Design review of a minibinder against ribosomal protein bL25

The binder covered a patch of β-sheet and its neighbouring loops on large ribosomal subunit protein bL25 from Thiotrichales, a surface that mixes hydrophobic and charged side chains. All structures and binding changes described here were computed, and none was measured in the lab.

Target sequence: MANFVLKAEKREDLGTGASRRLRRAGKIPAVIYGGEKEAVSVLLDHDKVLHSTEDKAFFSSEITLDIDGKQEKVIIKALQRHPYKVKLIHADFMRV

Starting binder, a helical design of 83 residues: MDAVERAARRVAKYFETREQRRALERFKRLAQRLKRRLRRRGRRREAQEVINLFGAAAIRAALADDPGEEIRESMEEVRAVAQ

In the starting model, binder helix 3 lay across the sheet. Its N52 rested on target Y33 and G34, A56 on target V31 and Y33, and I59 on target V31, A39, V40 and S41. Further along, R60 met target H90 and D92, and L63 touched target L14. From helix 1, R6 and R10 formed salt bridges with target E38, while Y14 lay against target L14 and G15. Binder E16, in the following loop, hydrogen-bonded to target T16. Each candidate was made from the best design at that point, called the parent, and every replacement was in the binder.

1. Introducing N52S and A56E into the binder greatly decreased its predicted affinity for the target. In the parent, these helix 3 residues covered target V31, Y33 and G34, whereas the candidate could not be placed on the target with confidence. Serine may have been too short to preserve the packing, and glutamate would have brought a charge against a largely nonpolar patch. The two effects could not be separated, and neither replacement was kept.

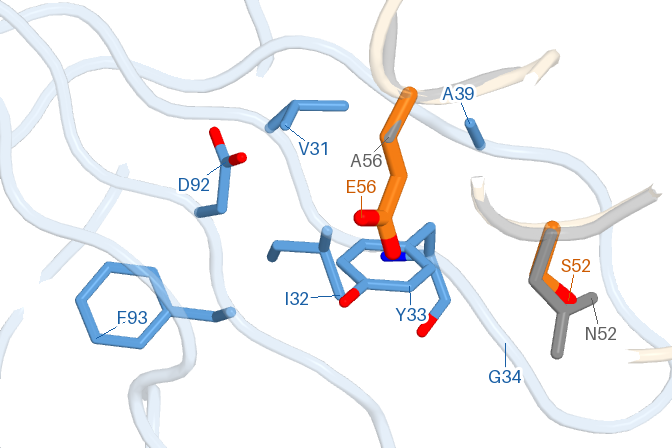
A56E and N52S laid onto the parent's pose near target V31, Y33 and G34, with old side chains in gray, new ones in orange and target residues in blue. Only one of the repeated predictions is pictured each time, with dashes for its possible hydrogen bonds; the description keeps to bonds found in a majority of the models.

2. Given E73P, modelled binding dropped sharply. Binder E73, in helix 4, had no steady contact with the target, yet the proline candidate had no reliable bound arrangement. Proline lacks the backbone amide hydrogen that a helix uses for hydrogen bonding, so the damage probably came through the binder's own fold. The parent was retained.

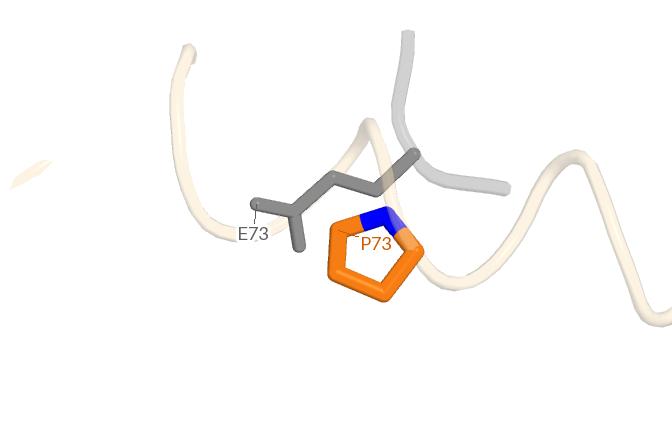
E73P, with no target residue close enough to be drawn.

3. The computed verdict on Y14W with A56L was greatly reduced binding. Binder Y14 had rested on target L14 and G15, and A56 on target V31 and Y33. With both side chains enlarged, the binder's position became uncertain. The new residues were hydrophobic, which suggested a problem of fit, although either site could have been responsible. Both replacements were dropped.

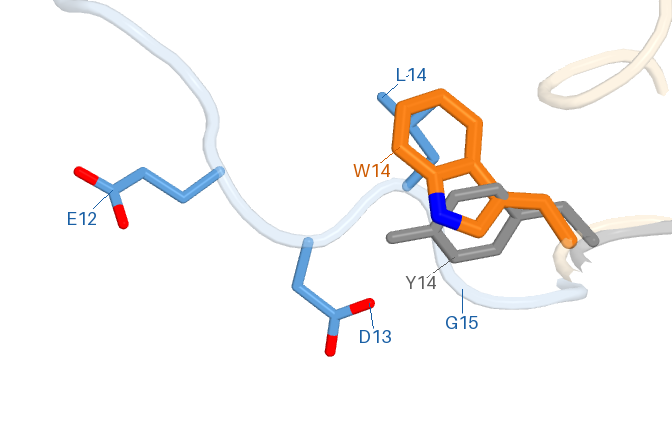
Y14W laid onto the parent's pose beside target E12, D13, L14 and G15.

4. A56W alone left predicted affinity much diminished versus the parent. The alanine had put just a methyl group between helix 3 and target V31 and Y33, and no trustworthy complex emerged with tryptophan. A bulky indole ring in that space would probably have held the helix away from the sheet. Alanine stayed.

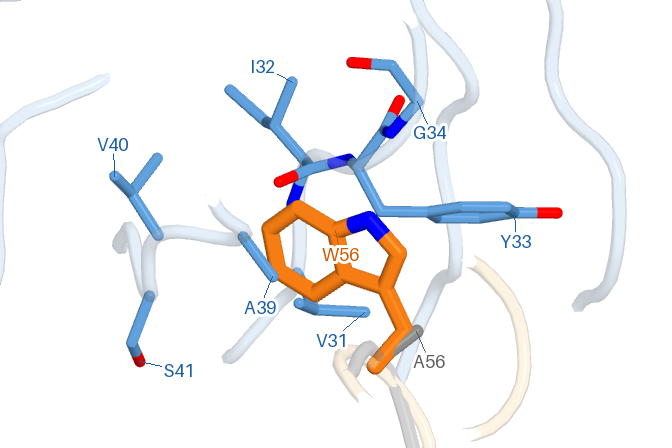
A56W laid onto the parent's pose among target V31, Y33, G34, A39 and S41.

5. Next to the parent, the candidate with R10Y and I59D was predicted to bind far worse. Binder R10 had paired with target E38, and I59 had packed against target V31, A39, V40 and S41. The candidate gave no dependable model of the interface. Tyrosine could not supply the salt bridge, and aspartate put a carboxylate where a branched hydrocarbon had fitted. Either change might have accounted for the loss, and neither was carried forward.

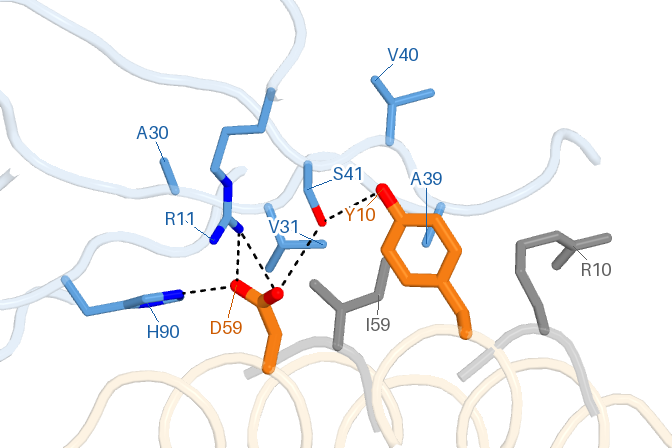
I59D and R10Y with target V31, A39, V40 and S41.

6. With E16H in place, computed binding was about the same as for the parent. The glutamate in this binder loop had touched and hydrogen-bonded to target T16, while histidine made no lasting contact. That interaction therefore appeared to contribute little, as is common for polar contacts that water can replace. The parent remained as it was.

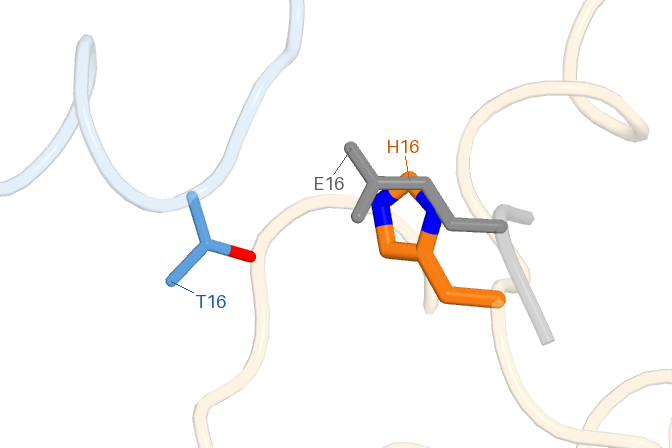
E16H beside target T16.

7. Introducing R10M greatly decreased the binder's predicted affinity. Binder R10 had both lain against target E38 and formed a salt bridge with it, and with methionine the binder could no longer be docked convincingly. Methionine offers a long, flexible chain but no charge, so the arginine's charged head seemed to be what mattered. This also fitted candidate 5, which had tyrosine there. R10 was kept.

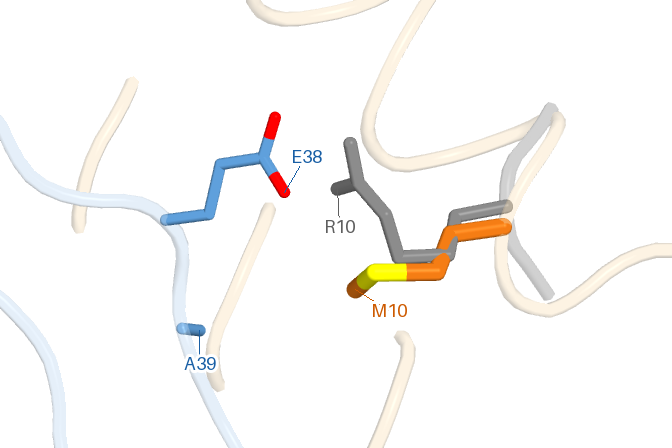
R10M beside target E38 and A39.

8. Given E73R, predicted binding rose. The glutamate in helix 4 had made no steady target contact, and the arginine only grazed target Q80. So slight a contact did not explain the gain well; a more favorable local charge balance was one possibility. Unlike proline, arginine is readily accommodated in a helix. This candidate became the parent.

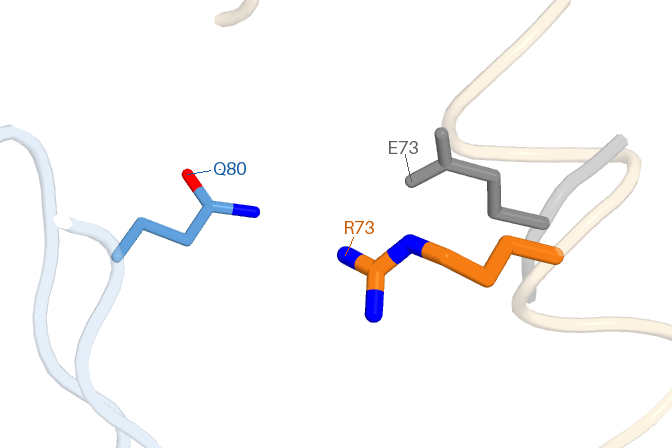
E73R near target Q80.

9. The verdict on R60Q was a large reduction in modelled binding. In the parent, this helix 3 arginine lay against target H90 and D92 and formed a salt bridge with the aspartate. The candidate had no well-defined placement on the target. Glutamine is shorter and neutral, so loss of the charge pair on the sheet was the likely cause. The replacement was discarded.

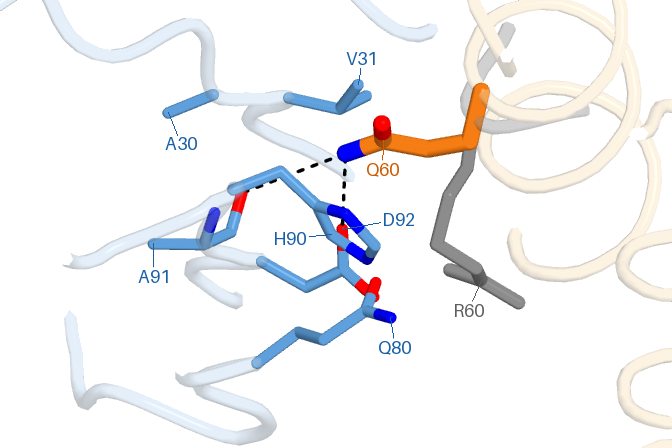
R60Q with target V31, Q80, H90 and D92.

10. A56Q left expected affinity far below the parent's. The alanine's fit against target V31 and Y33 again gave way to an uncertain complex. Glutamate, leucine, tryptophan and glutamine had now all accompanied large losses at this position, the last two as single replacements. They differ widely in polarity but are all larger than alanine, which pointed to a lack of room. The parent stood.

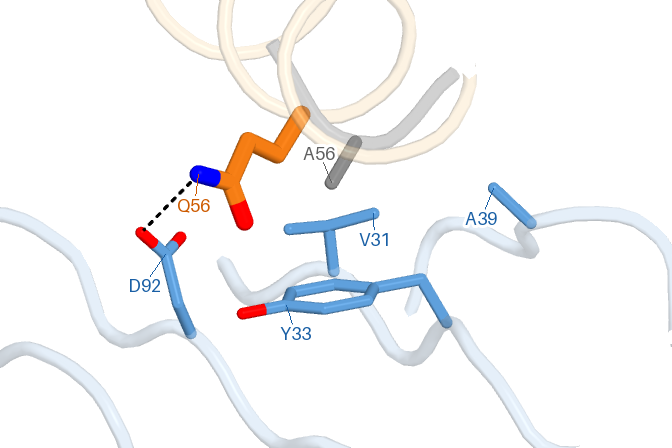
A56Q with target V31, Y33, A39 and D92.

11. Next to the parent, the candidate with Y14A and G68V was predicted to bind better. Binder Y14 had leaned on target L14, whereas A14 formed a main-chain hydrogen bond with the backbone of target G15. Position 68, in helix 4, had no steady target contact before or after. Elsewhere, binder R6 gained packing against target E38 and binder I59 against target L14, while binder D65 lost a salt bridge with target R20. Removing the ring may have let helix 1 approach the target loop, and replacing glycine may have stiffened helix 4. Both replacements were carried forward.

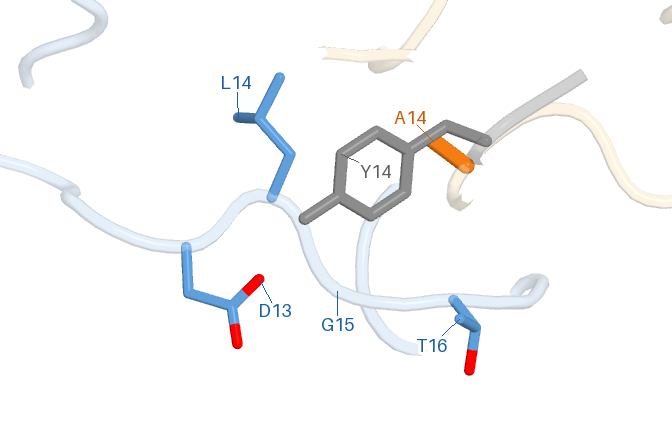
Y14A beside target D13, L14, G15 and T16.

12. With Q48S in place, modelled binding was much weaker than for the parent. Binder Q48, in helix 3, had rested against target E36 in a loop, and serine made no persistent contact. The shorter side chain presumably could not reach, and serine's lower helix propensity may have added to the cost. Glutamine was retained.

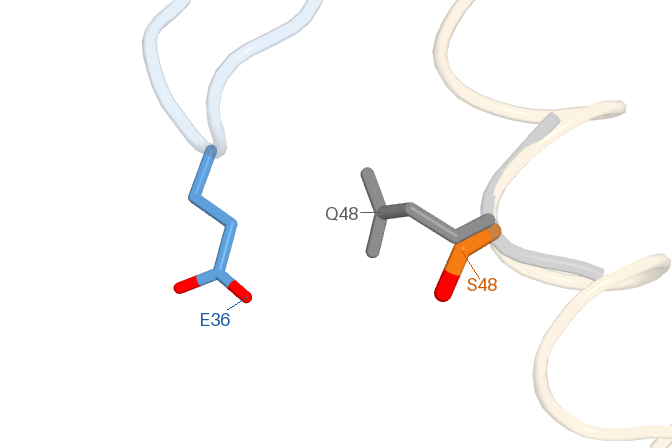
Q48S beside target E36.

13. Introducing A62D greatly decreased predicted affinity. Binder A62, near the end of helix 3, had only brushed target L14 and R21. Aspartate formed a salt bridge with target R11, lay against target G15, and hydrogen-bonded to that glycine's backbone and to target S19. Binder L63 also gained contact with target H90, while binder E70 lost its hydrogen bond to target Q80. These mostly added contacts did not explain the loss, though the cost of stripping water from a carboxylate in a tight space may have outweighed them. The parent was kept.

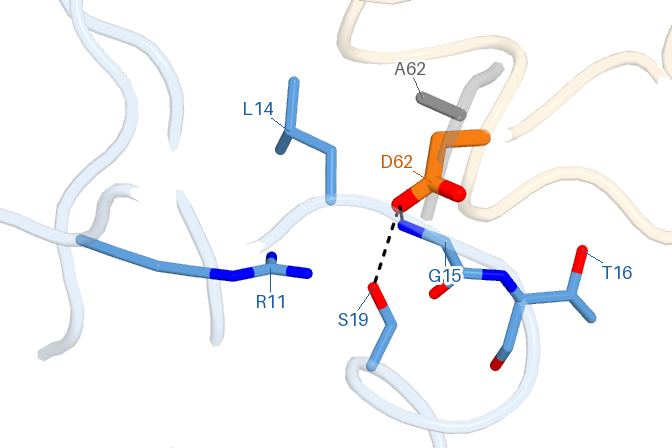
A62D with target R11, L14, G15 and S19.

14. Given K13R and A14Y together, computed binding dropped. Binder K13 had lain against target T16, but arginine held no steady contact. The restored tyrosine packed against target L14 and G15 and hydrogen-bonded to the leucine's backbone. Meanwhile, the packing of binder R6 on target E38 and of binder I59 on target L14, both gained in candidate 11, disappeared. This was consistent with a preference for alanine at binder position 14, although K13R could also have been responsible. Neither replacement was adopted.

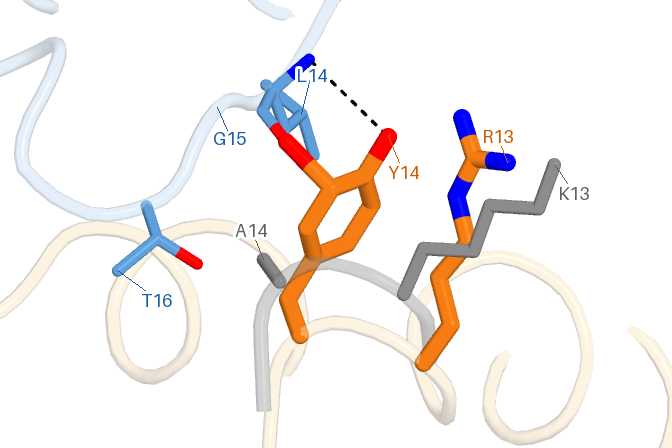
A14Y and K13R beside target L14, G15 and T16.

15. The predicted verdict on L63D was improved binding. In the parent, this leucine at the end of helix 3 touched target P29. Aspartate instead formed a salt bridge with target R11, hydrogen-bonded to the backbone of target G15 and lay against target S19, while its own backbone bonded to target S19 and R23. Binder A14 and A62 gained packing on target L14, and A62 a main-chain bond to target G15. Binder R6 and I59 lost their packing on target E38 and L14, respectively. Aspartate at position 62 had found much the same partners, so position 63 probably offered a less strained approach to this polar site. This candidate became the parent.

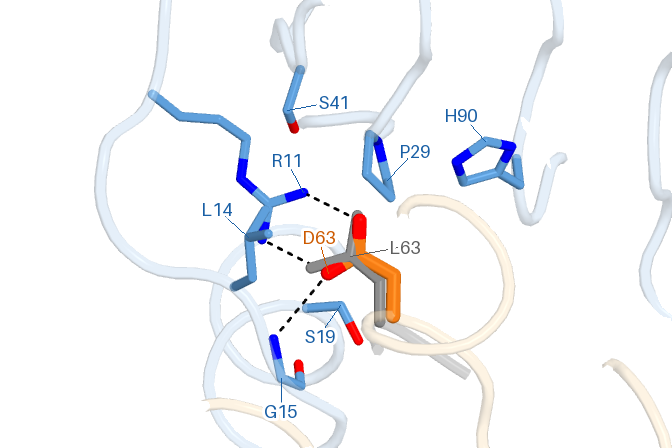
L63D with target R11, G15, S19 and P29.

16. A62W left computed affinity greatly diminished versus the parent. Alanine had touched target L14 and made main-chain hydrogen bonds with target G15 and T16. Tryptophan packed against target L14 and G15 but made neither bond. Binder D63 gained interactions with target S19, P29 and H90 but lost its bond to target G15, and binder V11 and N52 lost their packing on target L14 and Y33, respectively. As with aspartate, a larger side chain here seemed to disturb how the binder sat. Alanine stayed.

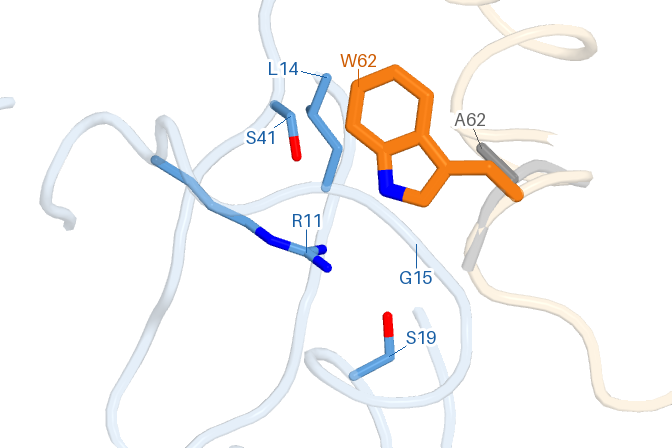
A62W with target R11, L14, G15 and S19.

17. Next to the parent, the D63S candidate was predicted to bind about equally well. Serine replaced the salt bridge to target R11 with a hydrogen bond, kept the backbone bonds to target S19 and R23, and packed on target P29 instead of S19. The bond to target G15 was lost, as was the main-chain bond from binder A62 to target T16. A small hydrogen-bonding residue thus appeared sufficient even without a charge. The parent, with D63, was retained.

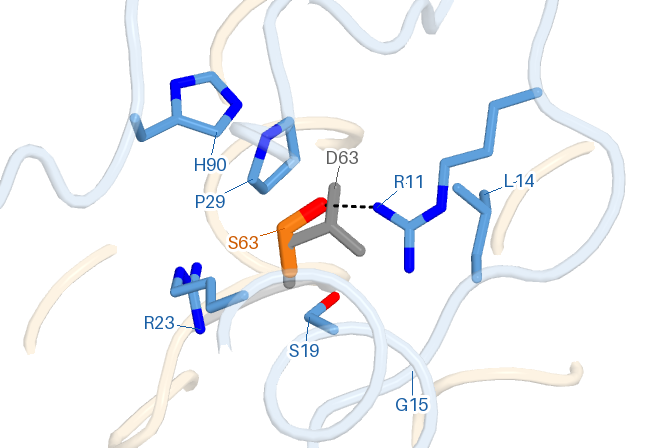
D63S with target R11, G15, S19, R23 and P29.

The best design overall was candidate 15, which carried Y14A, L63D, G68V and E73R. It was predicted to bind far better than the starting design, and its interface was modelled with confidence.

Final sequence: MDAVERAARRVAKAFETREQRRALERFKRLAQRLKRRLRRRGRRREAQEVINLFGAAAIRAADADDPVEEIRRSMEEVRAVAQ

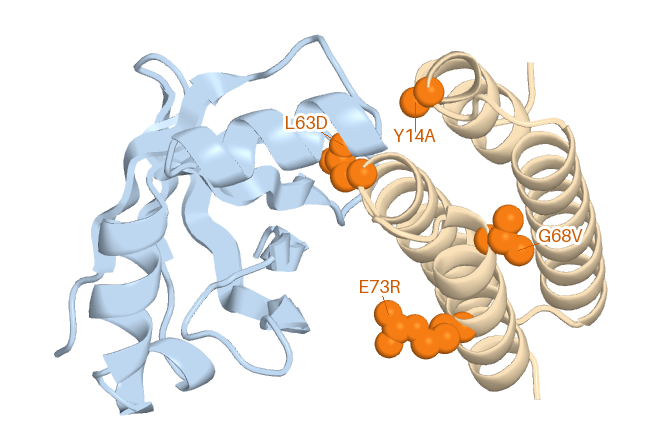
The whole final complex, with the target in pale blue, the binder in pale orange and the side chains that differ from the start as orange spheres.

The predictions favored a binder whose helix 3 lay close to the sheet, with alanine at position 56 over target V31 and Y33 and glutamine at 48 reaching target E36. Binder N52 and the hydrophobic I59 belonged to the same face, although each was changed only alongside another residue. Arginines at binder positions 10 and 60, paired with target E38 and D92, appeared to anchor the interface.

Around target R11, L14, G15 and S19, the models preferred small binder residues that allowed backbone hydrogen bonds: alanine at 62 and aspartate or serine at 63. Alanine at binder position 14 was favored together with valine at 68, and arginine at 73 helped despite little direct contact. The predictions argued against enlarging positions 56 or 62, neutralizing either anchoring arginine, shortening Q48 to serine, or placing proline within helix 4.